# Nanobody recognition of a helical face on a Bacillales GST N-terminal domain-containing protein

The nanobody covers a largely helical surface of its target, a GST N-terminal domain-containing protein from Bacillales, where a stretch rich in charged side chains lies beside a more hydrophobic one.

Target sequence: MERSFYYPVSWSEAHRYKSVLDEEGLPYEVLSPLDLPVLGEGQVAIVFPSIPLRSYVWVRTLFASDGIGYPDPFAREIWLKK

Starting nanobody: EVQLVESGGGVVQPGGSLRLSCAASGFTSSILIMYWYRQAAGIERELIASIIPDGTALYVDSVKGRFTISRDNSENTMYLQMNSLRAEDTGLYYCAAVVRPSGSSFPSIERYWGQGTLVTVSS

Co-folded model of the target and the binder:
Amino acid sequence: MERSFYYPVSWSEAHRYKSVLDEEGLPYEVLSPLDLPVLGEGQVAIVFPSIPLRSYVWVRTLFASDGIGYPDPFAREIWLKK
Amino acid sequence: EVQLVESGGGVVQPGGSLRLSCAASGFTSSILIMYWYRQAAGIERELIASIIPDGTALYVDSVKGRFTISRDNSENTMYLQMNSLRAEDTGLYYCAAVVRPSGSSFPSIERYWGQGTLVTVSS
């Protein structure tokens, strides 16, 4: 699955968001801080691919904010190399 | 607490129309998403449509073009207009809502259910 944007949520609340997203049939995956080091202690990321605008508006309402752009792996590697 | 009360179910002939209503009361300013589900006898409850406060709606393919979900935020009421009804639309129709409780440590969501209204499509 491509990774386009994400929402950090607390580990303890992740299952409630997953339940709602599964019922809508929306694509997502859950990443831990091992996979996404910008996450804080006790957080996971709910990560989405590119989705149609209507679905995105629905998703941002559930999370009460716009998603955070998922880091570009190529650009990150360029920054890390010098 | 959020309470959801459905109405508008009844008996209708194939090809007919019905309009369902779902009235929400309680802490309704925290309602994020409202839904319609249906359940036919012997089948798991299925989501058919959802709507957010700005009117953006999502539908399952089986009802697209026939059903319209809408929401009146001033009355905290959601509607389902059902046109071109078929026998397979027979079932118990539930309203549901996802809310964000105020005052919780940061932030969870909760789901509430109505009791359902029966729709029967028969010739």

Numbering is sequential along each chain and follows no antibody scheme. Initially, the binder's CDR1 and CDR2 loops gather around target Trp58 and Leu62, while CDR3 reaches target Glu13, Arg16 and Tyr17. All structures and binding outcomes are computed rather than measured, and may be mistaken.

## 1. L32H, S50A and L58I

Computationally, the mutant carrying L32H, S50A and L58I binds less well than the starting design, which remains the running best. Originally, binder Leu32 and Leu58 rest against target Leu62 and Trp58 respectively, and binder Ser50 hydrogen-bonds to target Glu24 and Trp58. Alanine lacks that hydroxyl, but the mutant cannot be placed reliably and no swap can be singled out.

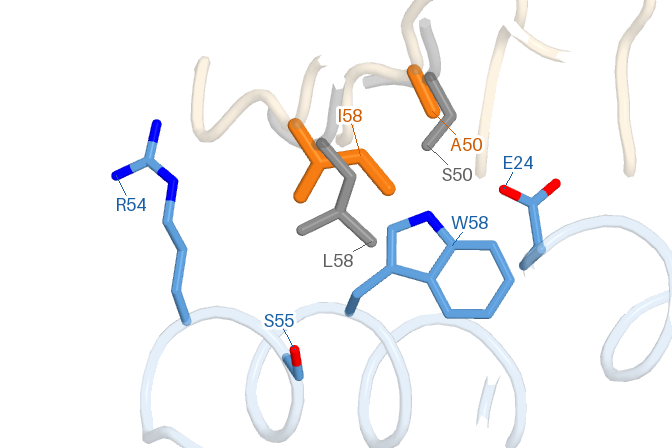
L58I and S50A near target Glu24 and Trp58, with old side chains gray, new ones orange and target residues blue. Each close-up shows one of several predicted models, with close polar atoms joined by dashes; only those that persist from model to model count as bonds in the text.

## 2. Y35R, I52L and L58K

Prediction places the mutant with Y35R, I52L and L58K above the running best. Binder position 35 trades contact with target Trp58 for salt bridges to target Glu23 and Glu24 and a hydrogen bond to the Val20 backbone. Binder Lys58 also pairs with Glu24 while still lying against Trp58, and binder Leu52 keeps isoleucine's partners. Charge complementarity probably explains the gain, although no swap is tested alone. All three are carried forward.

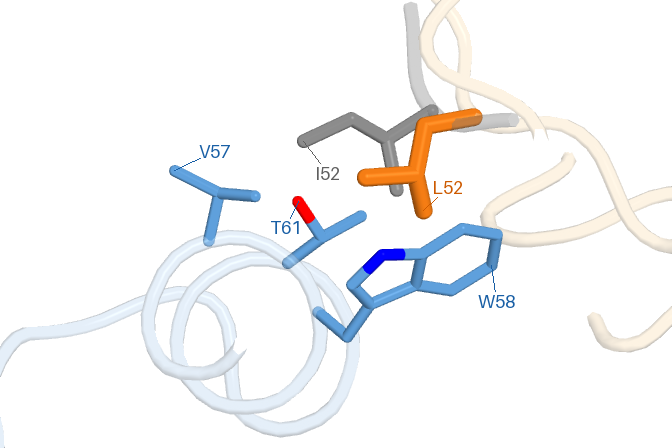
I52L beside target Val57, Trp58 and Thr61.

## 3. F106G

With F106G installed, the nanobody is expected to prove a superior binder. Binder Phe106 only grazes target Pro8, and glycine makes no lasting contact. Nearby, binder Ser108 gains hydrogen bonds to target Glu13 and Tyr17, though binder Ile109 loses its backbone bond to target Arg16. Glycine's flexibility may let CDR3 settle more comfortably, and the swap is kept.

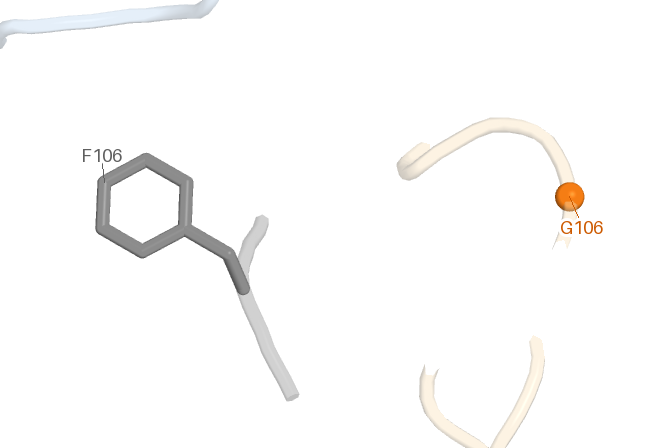
F106G, with the old binder laid onto the new pose and no target residue near enough to draw.

## 4. S50T and I51W

The predicted consequence of S50T and I51W is greatly weakened binding. Binder Ser50 hydrogen-bonds to target Glu24 and lies against Trp58, whereas threonine only brushes them. Binder Trp51 finds no steady partner, so the added bulk apparently offers nothing in return.

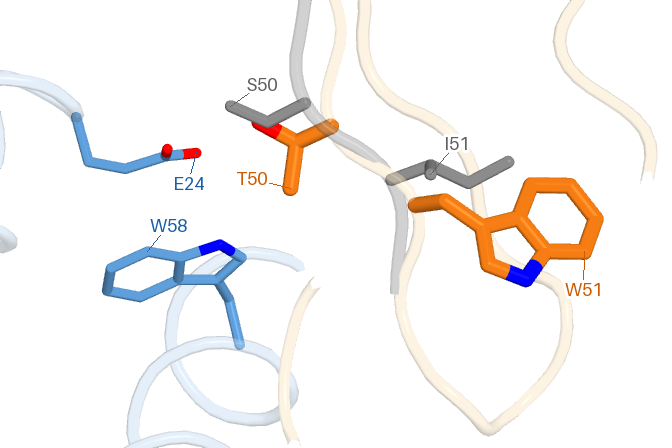
S50T and I51W near target Glu24 and Trp58.

## 5. I51L

Once I51L is introduced, the nanobody is modelled as a much weaker binder. Binder Ile51 scarcely meets target Trp58 and leucine makes no stable contact, so direct contacts do not explain the drop. Binder Arg35 loses its bond to the target Val20 backbone, suggesting an indirect effect on loop positioning.

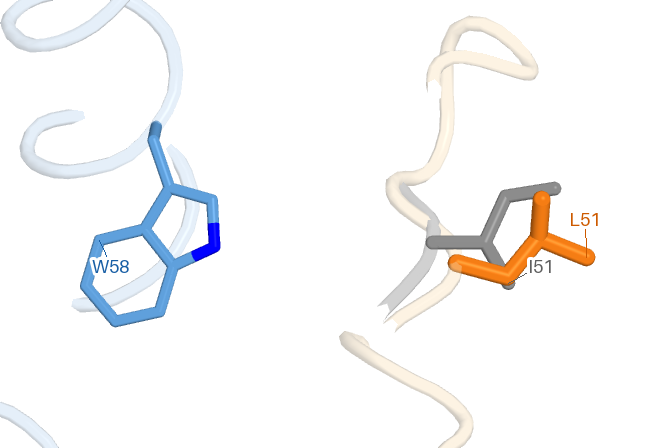
I51L near target Trp58.

## 6. R100M and S108N

Computationally, the mutant carrying R100M and S108N compares very unfavorably with the running best. Binder Arg100 normally hydrogen-bonds to target Tyr17 and the Leu62 backbone, and binder Ser108 to target Glu13 and Tyr17. Methionine cannot reproduce arginine's bonds, but without a dependable pose this explanation is tentative.

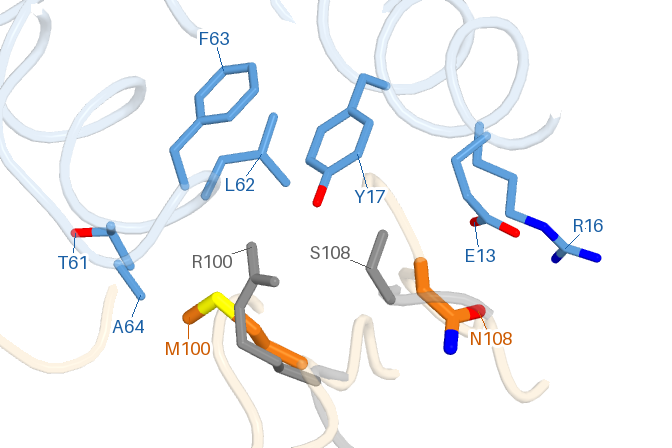
R100M and S108N laid onto the earlier pose, near target Glu13, Tyr17 and Leu62.

## 7. R35Y, G106Y and E110D

Modelling places the mutant with R35Y, G106Y and E110D far below the running best. Restoring binder Tyr35 removes the salt bridges to target Glu23 and Glu24. Binder Tyr106 gains a hydrogen bond to target Ser65, and binder Asp110 a salt bridge to target Arg16, but these apparently cannot compensate.

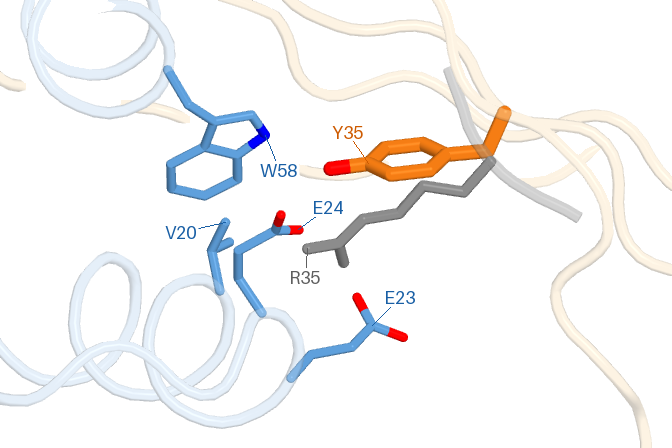
R35Y beside target Val20, Glu23, Glu24 and Trp58.

## 8. R35A, L52V and K58R

With R35A, L52V and K58R installed, the nanobody is expected to be markedly inferior. Binder Arg58 preserves the salt bridge to target Glu24, but binder Ala35 reaches neither glutamate, and the shorter Val52 lets go of target Val57. Lost charge at position 35 is again a plausible cause.

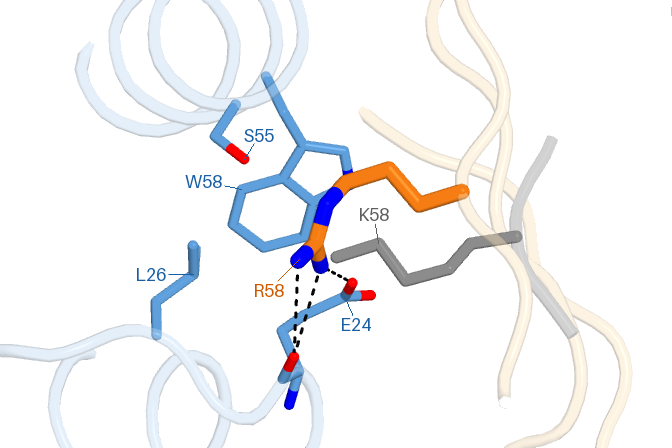
K58R beside target Glu24, Leu26 and Trp58.

## 9. S50K

The computed consequence of S50K is sharply weakened binding. Lysine replaces serine's hydrogen bond to target Glu24 with a salt bridge, yet binder Leu32 and Leu52 lose touch with target Leu62 and Val57 respectively. With binder Arg35 and Lys58 already at Glu24, another long cation may crowd the site.

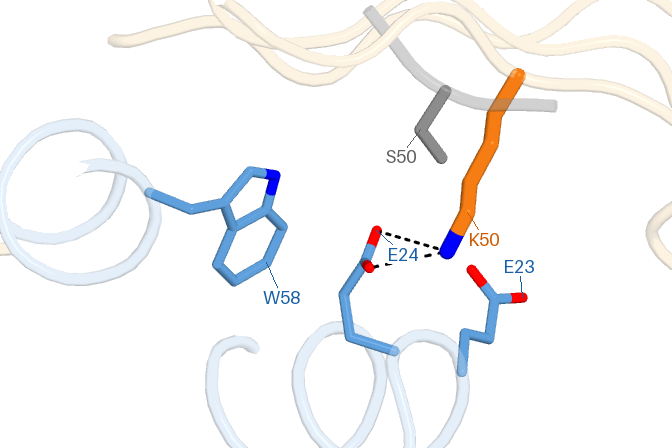
S50K near target Glu23, Glu24 and Trp58.

## 10. I51F, K58R and S108W

Once I51F, K58R and S108W are introduced, predicted binding becomes far weaker. No trustworthy complex emerges. Arginine retains the charge suited to target Glu24, so suspicion falls more on enlarging binder Ile51 and on removing the Ser108 hydroxyl that serves target Glu13 and Tyr17.

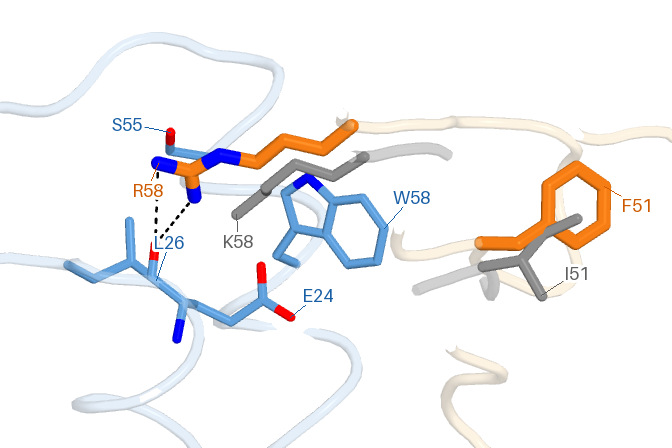
K58R and I51F near target Glu24, Leu26 and Trp58.

## 11. V98M, R100M and I109M

Computationally, the mutant carrying V98M, R100M and I109M binds much less favorably than the running best. Flexible methionines replace binder Val98 against target Val20, binder Ile109 against target Arg16 and Tyr17, and the binder's hydrogen-bonding Arg100. Both fit and polar bonding may suffer, though the new pose is unresolved.

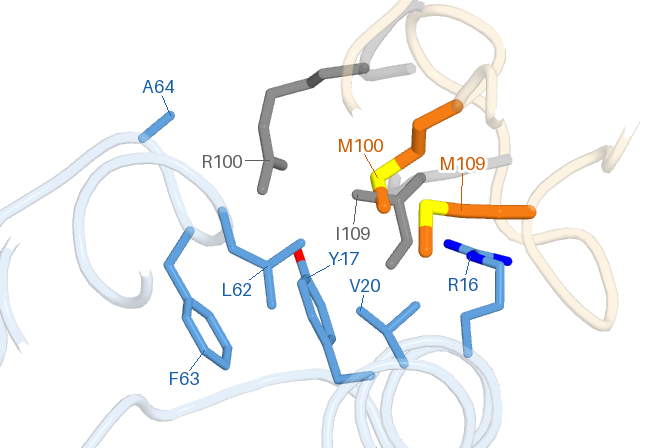
R100M and I109M near target Arg16, Tyr17 and Leu62.

## 12. I33L and S108M

Prediction places the mutant with I33L and S108M below the running best. Binder Leu33 keeps target Trp58 and adds Leu62. Binder Met108 leans on target Glu13 and Arg16 but forfeits serine's hydrogen bonds, which suggests that nonpolar contact is a poor substitute here.

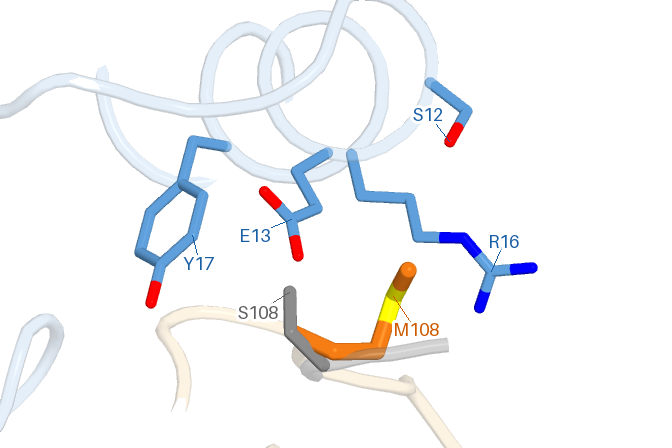
S108M beside target Glu13, Arg16 and Tyr17.

## 13. S50T and I51V

With S50T and I51V installed, the nanobody is predicted to prove far inferior. Binder Thr50 again lacks serine's bond to target Glu24, binder Val51 has no steady contact, and binder Lys58 slips off target Trp58. Even conservative changes seem to unsettle this part of CDR2.

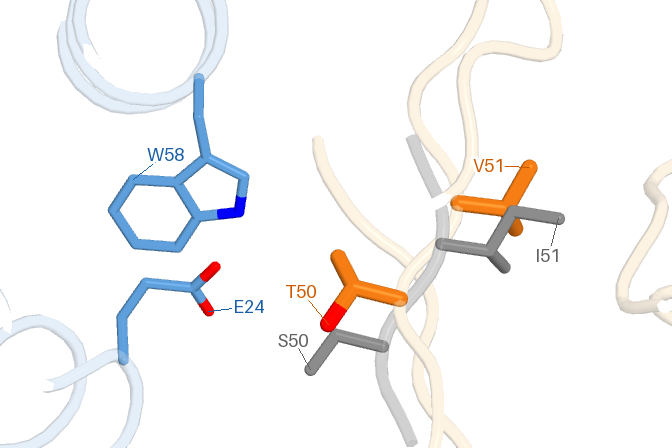
S50T and I51V near target Glu24 and Trp58.

## 14. P107R and I109L

The modelled consequence of P107R and I109L is a large loss of binding. Binder position 107 leaves target Arg16 for Val9, Tyr17 and Ser65, while binder Leu109 keeps isoleucine's partners and adds target Leu62. However, binder Ser108 loses hydrogen bonds to target Glu13 and Tyr17, which may outweigh these additions.

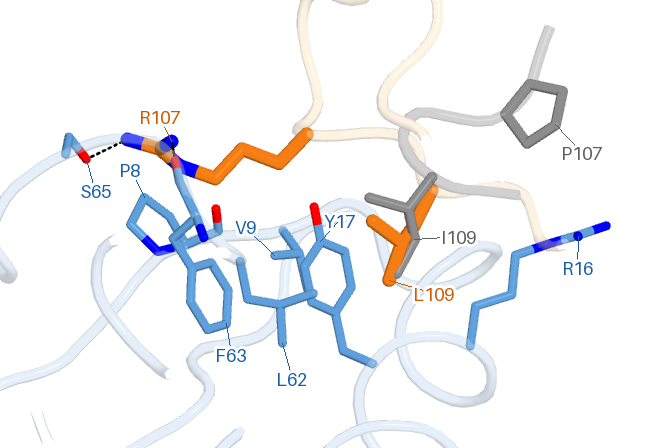
I109L and P107R among target Val9, Arg16, Tyr17, Leu62 and Ser65.

## 15. S108N and I109W

Once S108N and I109W are introduced, the nanobody is expected to bind much more weakly. Both swaps enlarge binder residues that sit against target Glu13, Arg16 and Tyr17. Crowding is plausible, but the mutant's placement is too uncertain to show it.

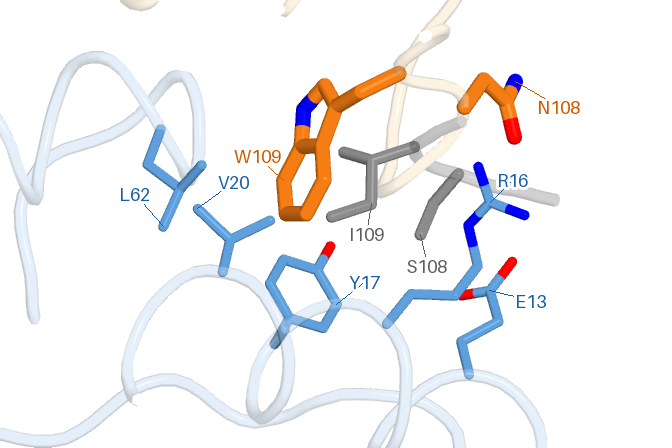
I109W and S108N near target Glu13, Arg16 and Tyr17.

## 16. I33Y and T56S

Computationally, the mutant carrying I33Y and T56S compares favorably with the running best. Where binder Ile33 meets only target Trp58, tyrosine also reaches target Val20, Glu24, Thr61 and Leu62 and hydrogen-bonds to the Trp58 backbone. Binder Ser56 largely gives up threonine's contact with Trp58. A ring spanning both helical stretches could explain the gain, but the swaps are not tested separately. Both are carried forward.

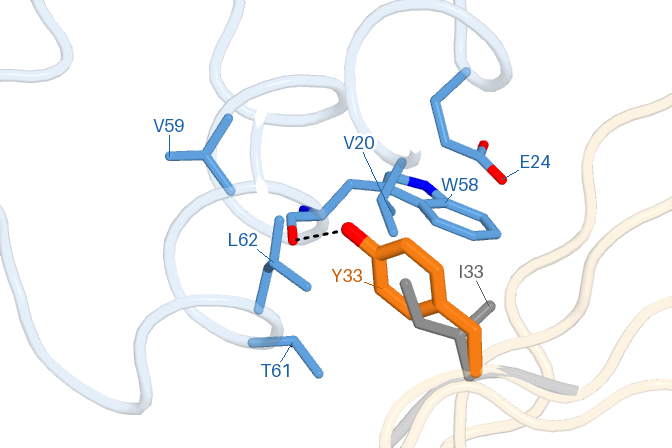
I33Y among target Val20, Glu24, Trp58, Thr61 and Leu62.

## 17. R100F

Modelling places R100F far below the running best. Phenylalanine might imitate arginine's contact with target Phe63 and Ala64, but cannot donate its hydrogen bonds to target Tyr17 and Leu62. No reliable pose is found, though the same deficit would fit the earlier methionine mutants.

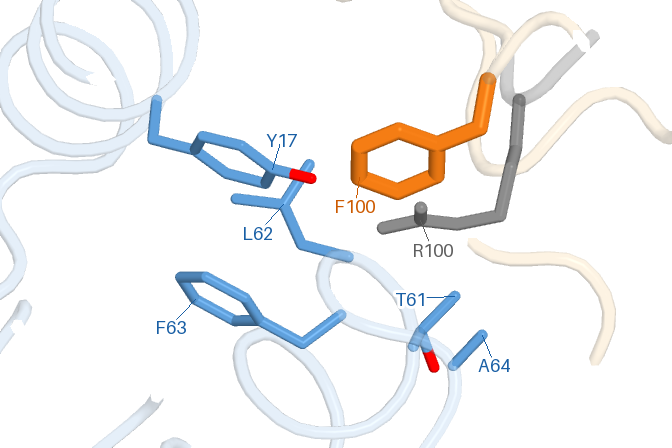
R100F laid onto the earlier pose, near target Tyr17, Leu62 and Phe63.

## 18. V98Y

With V98Y installed, the nanobody is expected to be a much poorer binder. Binder Val98 sits against target Val20, where an aromatic ring may simply not fit. The modelling yields no credible arrangement to confirm this.

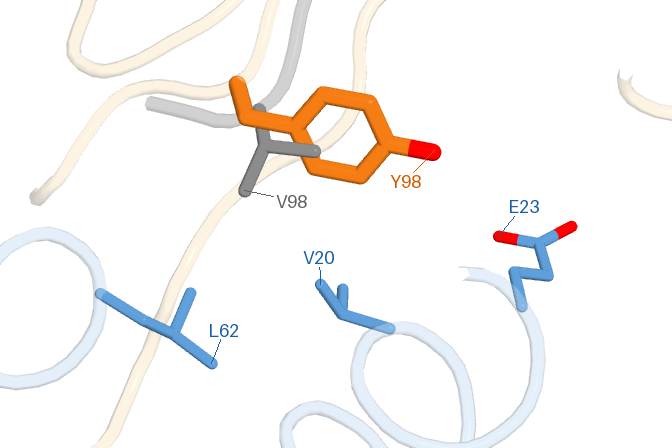
V98Y laid onto the earlier pose, near target Val20, Glu23 and Leu62.

## 19. P107R

The predicted consequence of P107R alone is greatly weakened binding. Arginine exchanges proline's contact with target Arg16 for Pro8, Val9 and Tyr17, while binder Ser108 loses its side-chain bonds to target Glu13 and Tyr17. Proline's rigidity may hold the neighboring serine in place.

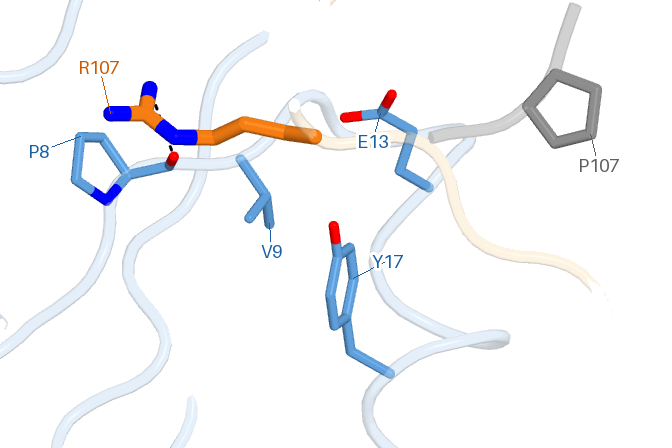
P107R near target Pro8, Val9, Glu13 and Tyr17, with the old binder laid onto the new pose.

## What the target asks of a binder

The best design overall is mutant 16, which carries I33Y, Y35R, I52L, T56S, L58K and F106G. It is predicted to bind far better than the starting nanobody, through a confidently modelled interface.

Final sequence: EVQLVESGGGVVQPGGSLRLSCAASGFTSSILYMRWYRQAAGIERELIASILPDGSAKYVDSVKGRFTISRDNSENTMYLQMNSLRAEDTGLYYCAAVVRPSGSSGPSIERYWGQGTLVTVSS

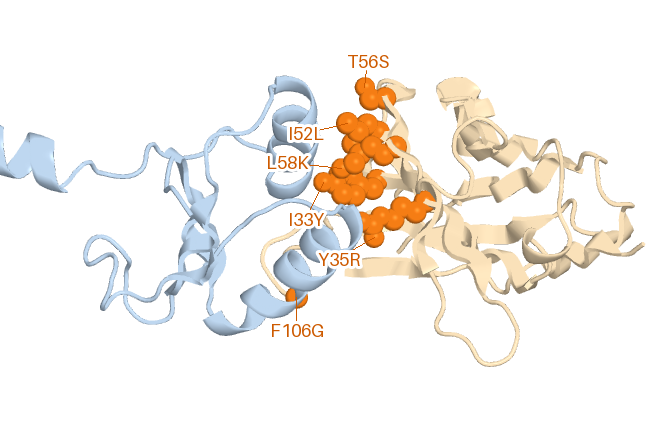
The final complex, with the target pale blue, the binder pale orange and side chains that differ from the start as orange spheres.

Opposite target Glu23 and Glu24, the predictions favor long cations at binder positions 35 and 58 and a small serine at 50, supported by the binder's unchanged Tyr37 and Arg111. Over the target's hydrophobic stretch from Val57 to Leu62, they favor a combination of binder Leu32, Leu52 and Tyr33, whose ring and hydroxyl supply both breadth and a hydrogen bond.

In CDR3, they favor the hydrogen bonds of Arg100 and Ser108 around target Tyr17, compact hydrophobic residues at 98 and 109, and glycine followed by proline at 106 and 107.

They argue against replacing binder Ile51 despite its slight contact, enlarging positions 50, 98 or 108, and removing either Arg35 or Arg100. New contacts, even salt bridges, are often predicted not to repay the loss of established ones.